Reshaping a nanobody against Rae1

The surface our binder covers is a set of beta strands and their adjoining loops on the Rae1 protein homolog. It offers two tryptophans, several smaller hydrophobic side chains, and stretches of loop backbone available for hydrogen bonding. The binder is a nanobody of 118 residues. Every structure and every shift in binding here is a computer prediction, not a measurement.

The target sequence is: MHTGPVLDVCWSDDGSKVFTASCDKTTKMWDLNSNQTIQIAQHEDPIRTIHWIKAPNYSCVMTDSLDKTLKFWDTSSPNPMMTSRVNLL

The starting nanobody is: QVQLVQSGGGLVQAGGSLRLSCAASVRISDLLLMGWYRQAPGKQRELVADIYMNGRTRYADSGKGRFTISRDNAKNTVYLQMNRLKPEDTAVYYCHAGSPDSLGDRAWGQGTQVTVSS

Computed backbone of the complex, before any changes:
Amino acid sequence: MHTGPVLDVCWSDDGSKVFTASCDKTTKMWDLNSNQTIQIAQHEDPIRTIHWIKAPNYSCVMTDSLDKTLKFWDTSSPNPMMTSRVNLL
Amino acid sequence: QVQLVQSGGGLVQAGGSLRLSCAASVRISDLLLMGWYRQAPGKQRELVADIYMNGRTRYADSGKGRFTISRDNAKNTVYLQMNRLKPEDTAVYYCHAGSPDSLGDRAWGQGTQVTVSS
Repeated sequence: MHTGPVLDVCWSDDGSKVFTASCDKTTKMWDLNSNQTIQIAQHEDPIRTIHWIKAPNYSCVMTDSLDKTLKFWDTSSPNPMMTSRVNLL
Repeated sequence: QVQLVQSGGGLVQAGGSLRLSCAASVRISDLLLMGWYRQAPGKQRELVADIYMNGRTRYADSGKGRFTISRDNAKNTVYLQMNRLKPEDTAVYYCHAGSPDSLGDRAWGQGTQVTVSS
């Protein structure tokens, strides 16, 4: 359960997983087949947008946060694959 | 708490069609998804179709090409159009819904029997 409003949602390419981005600074993955919900992302500030990204040999989730970072997450790991700082002007 | 009221269903001959309806007690534009599962005697409940908040749909292989899920936000209702029905489609059909407030803790409708005679 999120402790703050959900700001954005995305789905895996086969639709079996739902990802929520929240003001509580987390993303949760809801696996519709197993009905399991787990946290897969964490930021220092609310997460504004979330995107599913498919590559030939893997898939990842990108989160955009008010903490001025973009993070890329392997849904099988609790740590970000990559963090990129967003410049604000 | 989301309440789901189902309608439609019944007995139909093979090759026939039925439309199932599921009305929600809340605005369905606020739900992450709605859809149907079905359960045949002696089998586990299985996915039939989902429609997501953004309008994307997902179908189980067993009904792909024959079943169509749709929604009418003004009526807070989701529909399952089932065409070219087969005896294998005989089951109790359950509407479900998920909300941002209760991930994993889905709301379920009361179920409706669909019986397809050969």

Residues are numbered sequentially along each chain, not by an antibody scheme. Each step alters the baseline, meaning the best design so far, in one or more of its binding loops, CDR1, CDR2 and CDR3.

We begin with Y52S+L103W. In CDR2, Y52 rests against target W11, G15 and L32 and hydrogen-bonds to the G15 backbone. In CDR3, L103 lies on target T20, K28 and T37. Bearing these substitutions, the binder is predicted to bind far less strongly. No reliable pose emerges, so we cannot read new contacts. Losing one ring or making room for another could each be responsible.

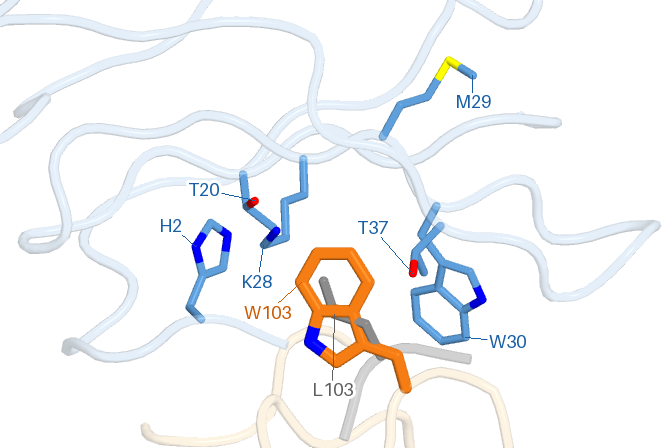
L103W is shown near target T20, K28, W30 and T37, with the old side chain gray, the new one orange and target residues blue. Each close-up shows one of several predicted models, with close polar atoms joined by dashes; some don't hold up in repeat predictions, and the text doesn't count them.

Next comes L33I in CDR1, where the leucine touches target W30 and L32. This change strongly disfavors predicted binding. The binder's placement becomes uncertain, but since isoleucine is just as large and also hydrophobic, I suspect that its branch next to the backbone fits poorly.

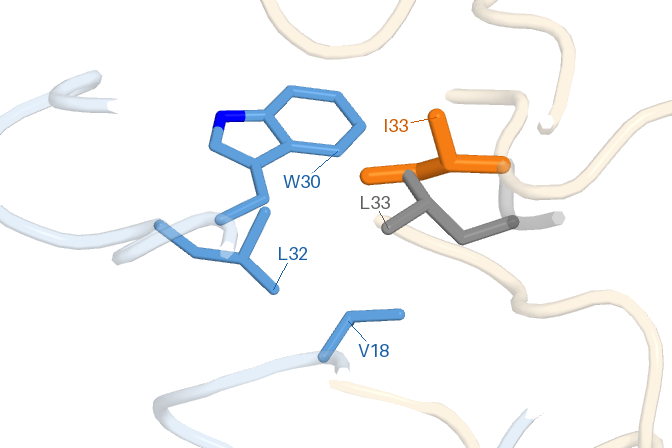
L33I appears beside target V18, W30 and L32.

Now take L32D+D101W. Binder L32, in CDR1, sits against target V9 and W30, while D101, in CDR3, only grazes target M1. Here's the takeaway: computed binding deteriorates sharply. There is no dependable structure to inspect. A charge on a hydrophobic patch could be costly, and so could the bulky tryptophan.

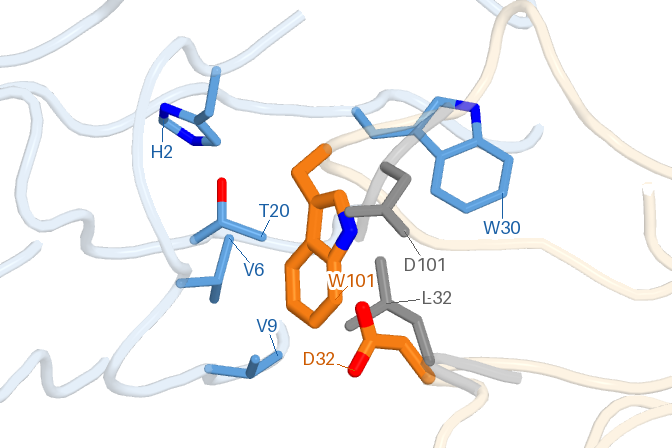
L32D+D101W is laid onto the earlier design's pose, near target H2, V6, V9 and W30.

In N54D+R106N, we replace a CDR2 asparagine that touches target W11, and a CDR3 arginine that lies on target W30 and hydrogen-bonds to target N35 and the L32 backbone. Once both changes are made, the binder is expected to bind much more loosely. Its pose is unresolved. Asparagine may lack the arginine's reach, though the added negative charge could also matter.

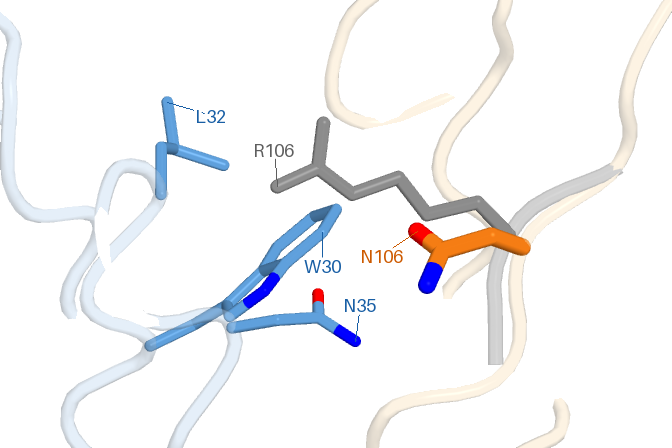
R106N is overlaid on the earlier pose with target W30, L32 and N35.

The next step is R56G+L103I. R56, in CDR2, hydrogen-bonds to the backbone of target S12 and D13, and binder L103 covers target T20, K28 and T37. With these substitutions, the binder binds far less strongly in the model and finds no convincing position. Glycine has no side chain to make those bonds, but this step alone cannot separate the two changes.

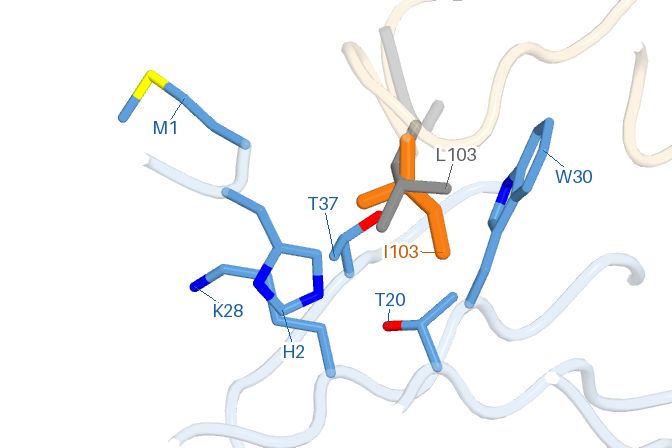
L103I is drawn among target T20, K28, W30 and T37.

What about D101Y, at the aspartate that just brushes target M1? This change within CDR3 heavily disfavors modelled binding, leaving no trustworthy pose. So faint an original contact does not explain so large a loss.

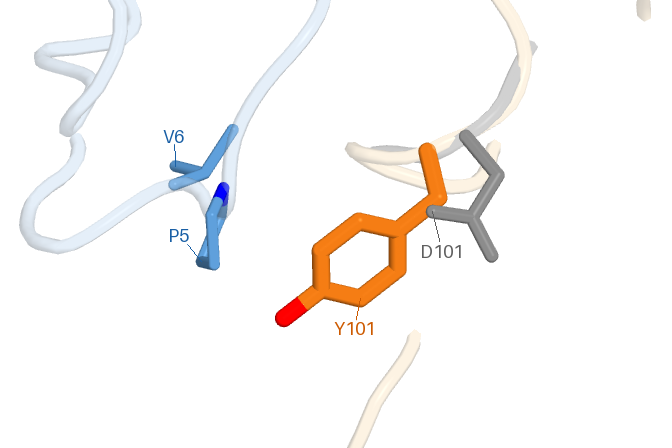
D101Y is placed on the earlier pose next to target P5 and V6.

We return to binder L32, against target V9 and W30, for L32M. The takeaway is that predicted binding deteriorates. The docking is too uncertain to give contacts, but hydrophobic character alone is apparently insufficient here, and leucine's shape may count.

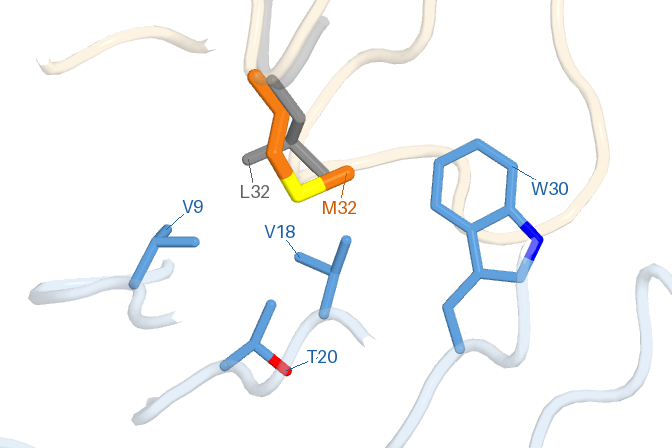
L32M is seen with target V9, V18, T20 and W30.

G104H adds a side chain to a CDR3 glycine whose backbone hydrogen-bonds to target N35. Once histidine is in place, the binder is predicted to hold on far more loosely, with no well-defined pose. The loop may need glycine's small size or backbone freedom.

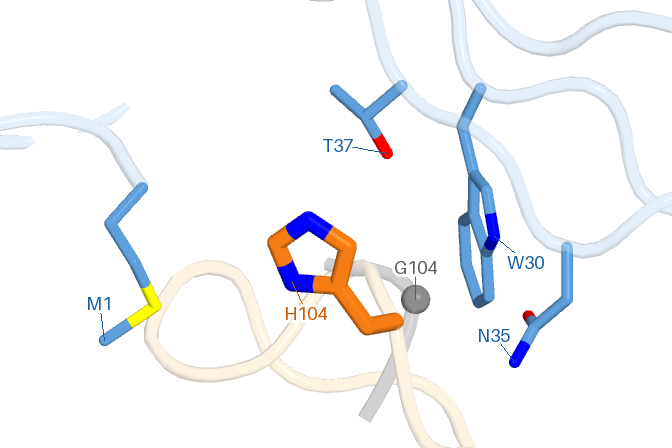
G104H is shown alongside target W30, N35 and T37.

R58S shortens a CDR2 arginine that leans on target G15 and hydrogen-bonds to its backbone. Carrying this substitution, the binder is expected to bind less strongly. We get no firm geometry, although serine is probably too short to reach the same backbone.

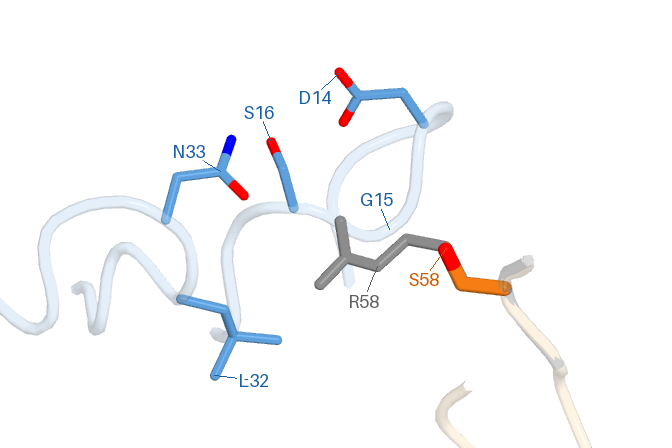
R58S is superimposed on the earlier pose near target D14, G15 and S16.

Consider Y52F+R106N. It removes the hydroxyl from the tyrosine that bonds to target G15, and shortens the arginine that spans target W30, L32 and N35. Together these changes greatly disfavor computed binding, and the complex is poorly defined. Both pairs containing R106N have lost heavily, which casts suspicion on it without isolating it.

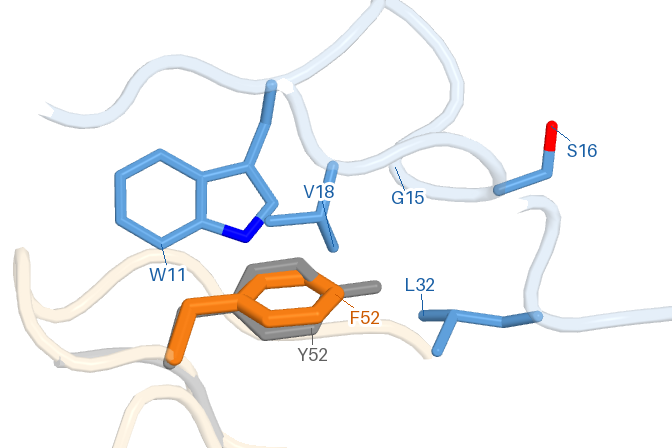
Y52F is set onto the earlier pose beside target W11, G15 and L32.

Then we have L32H+R58K, at the leucine on target V9 and W30 and the arginine on target G15. Here's the upshot: predicted binding falls steeply. No clear pose survives. Histidine may be too polar for that patch, and lysine keeps arginine's charge but not its hydrogen-bonding geometry, so either could contribute.

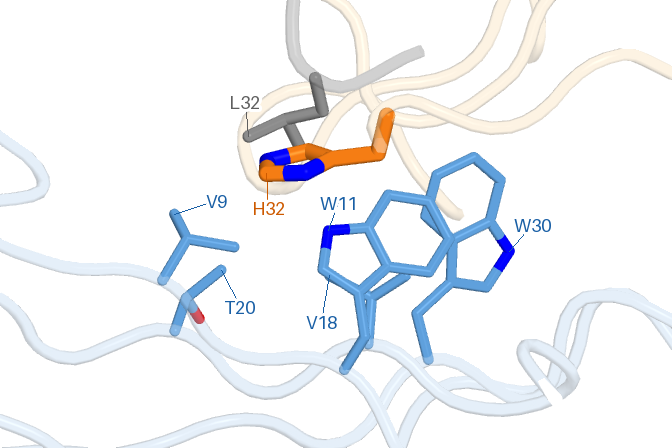
L32H appears among target V9, W11, V18 and W30.

G104T revisits the glycine whose backbone bonds to target N35. With threonine installed, the modelled binder binds much more loosely and cannot be placed reliably. Two quite different side chains have now been costly here, which supports the idea that this loop needs glycine.

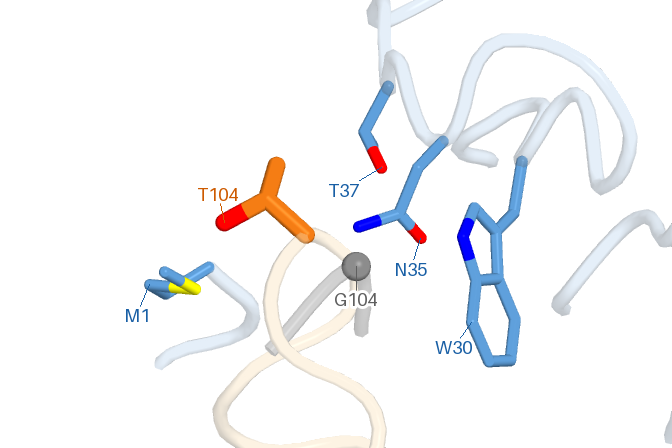
G104T is drawn with target W30, N35 and T37.

L33S+R106D alters two residues that both contact target W30 and L32, with the arginine also reaching target N35. Bearing this pair, the binder is predicted to bind far more weakly. Its new contacts are unknown. Short polar side chains would plausibly leave W30 less covered, but we cannot divide the loss between them.

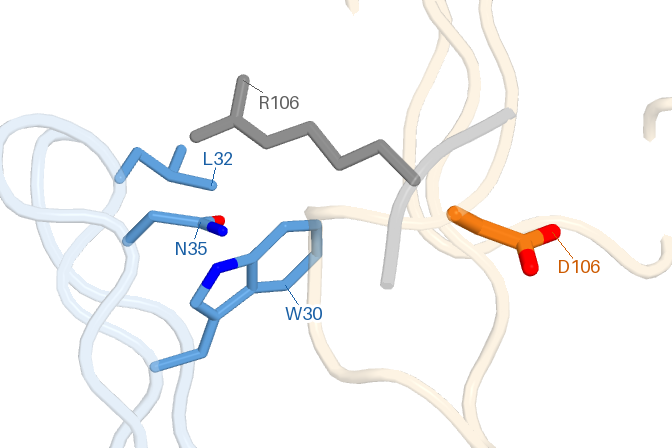
R106D is laid over the earlier pose near target W30, L32 and N35.

In D50I+L103S, the CDR2 aspartate scarcely meets target L32, while the leucine lies across target T20, K28 and T37. This combination strongly disfavors binding in the calculation and yields no credible pose. Serine may give up useful hydrophobic contact, although D50I could carry its own cost.

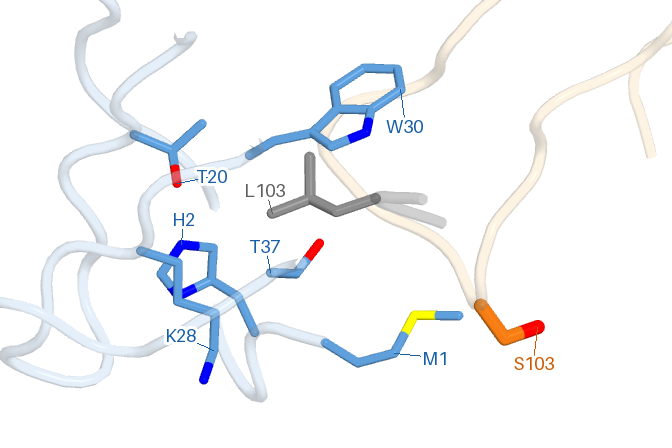
L103S is overlaid on the earlier pose with target T20, K28 and T37.

G98F+G104R enlarges two CDR3 glycines, one skimming target W30 and the other bonded through its backbone to target N35. The takeaway here is that expected binding deteriorates severely. The pose is again uncertain. Replacing G104 was costly by itself, so we learn little about G98F.

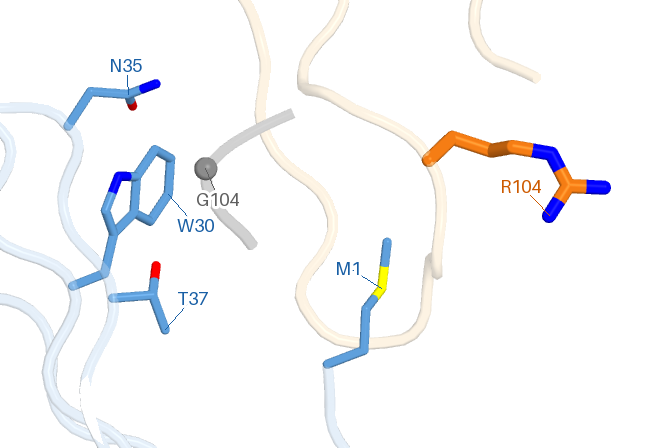
G104R is placed on the earlier pose beside target W30, N35 and T37.

Now we try L103I alone, at the leucine on target T20, K28 and T37. Once this change is made, the binder is predicted to bind about as before, and the starting design remains the baseline. Isoleucine keeps target K28 and T37 but lets go of T20, so this site seems to tolerate a different hydrophobic shape. That suggests the large loss with R56G+L103I came from R56G, alone or in combination.

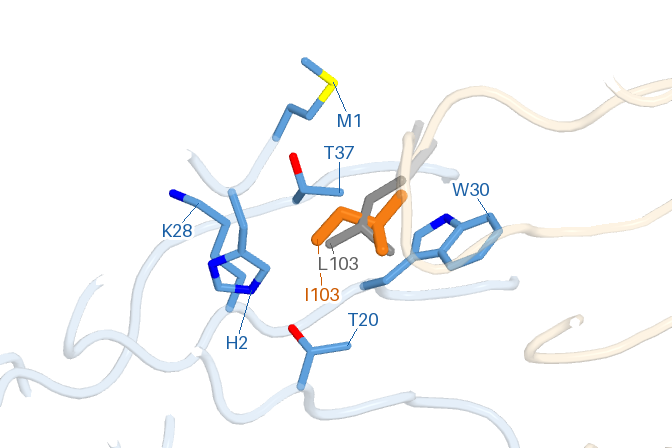
L103I is seen near target T20, K28, W30 and T37.

Y52H replaces the tyrosine that contacts target W11, G15 and L32 and bonds to the G15 backbone. Bearing this substitution, the binder is predicted to bind more strongly, and Y52H enters the baseline.

Histidine stays against target W11 and G15, without the hydrogen bond or the contact with target L32. Elsewhere, binder L32 gains target W11 and V18, and R56 settles against target G15. In exchange, N54 leaves target W11, R56 loses its bond to target S12, and R58 stops leaning on G15. My inference is that a smaller ring lets the binder seat itself better on the hydrophobic strands.

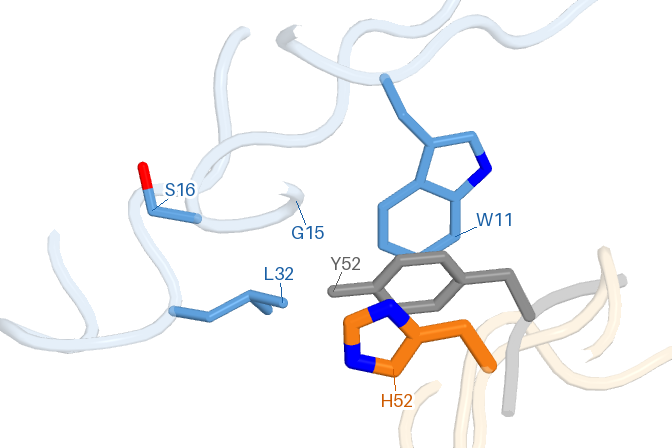
Y52H is shown with target W11, G15, S16 and L32.

On that baseline comes L33M+G98N. The leucine touches target W30 and L32, and the glycine hardly reaches W30. These changes within the binding loops greatly favor predicted binding, and both are carried forward.

M33 retains target W30 and L32, and N98 now rests against W30. Binder M53 picks up target V9 and W11, and P100 picks up V9. Meanwhile binder L32 leaves target V9, G104 loses its bond to target N35, and R106 comes off target W30. A flexible, unbranched methionine and a modest amide may fit around that tryptophan better, but neither was tried alone, so the credit belongs to the pair.

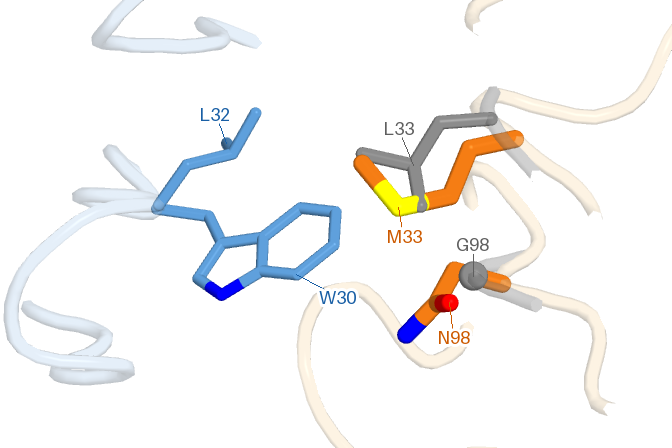
L33M+G98N appears beside target W30 and L32.

The best design overall is therefore L33M+Y52H+G98N, with a confidently modelled interface and predicted binding far stronger than at the start.

Its sequence is: QVQLVQSGGGLVQAGGSLRLSCAASVRISDLLMMGWYRQAPGKQRELVADIHMNGRTRYADSGKGRFTISRDNAKNTVYLQMNRLKPEDTAVYYCHANSPDSLGDRAWGQGTQVTVSS

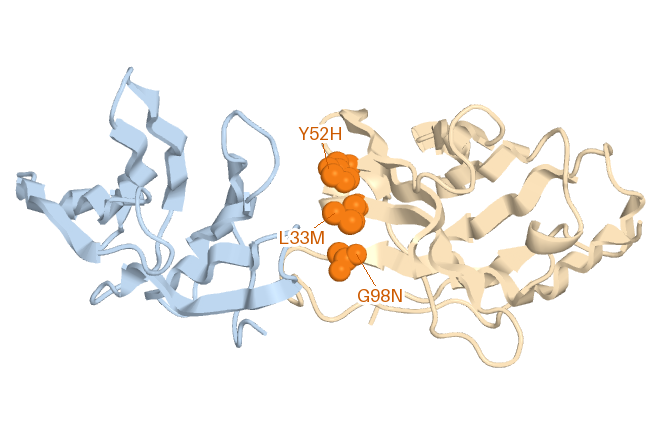
The whole final complex has the target in pale blue, the binder in pale orange, and the side chains changed by L33M+Y52H+G98N as orange spheres.

So what does this target want? The predictions favor close, largely hydrophobic cover for its two tryptophans. Target W30 is met by binder L32, M33, N98 and L103, and target W11 by binder L32, H52 and M53, while P100 covers target V6 and V9. That means leucine at 32, a compact ring at 52, methionine at 33 paired with asparagine at 98, and an aliphatic side chain at 103, where leucine and isoleucine fare alike.

Along the target's loops, the predictions favor keeping the long arginine at 56, which bonds to the target D13 backbone, and aspartate at 101, whose backbone ends up paired with that of target H2. They also favor glycine at 104 and arginine at 58 and, less certainly, 106, although those were tested only in the starting design and are not among the final contacts. They argue against isoleucine at 33, methionine at 32 and a bulky aromatic at 101. More tentatively, since these came only in pairs, they argue against polar replacements at 32, 33 and 103.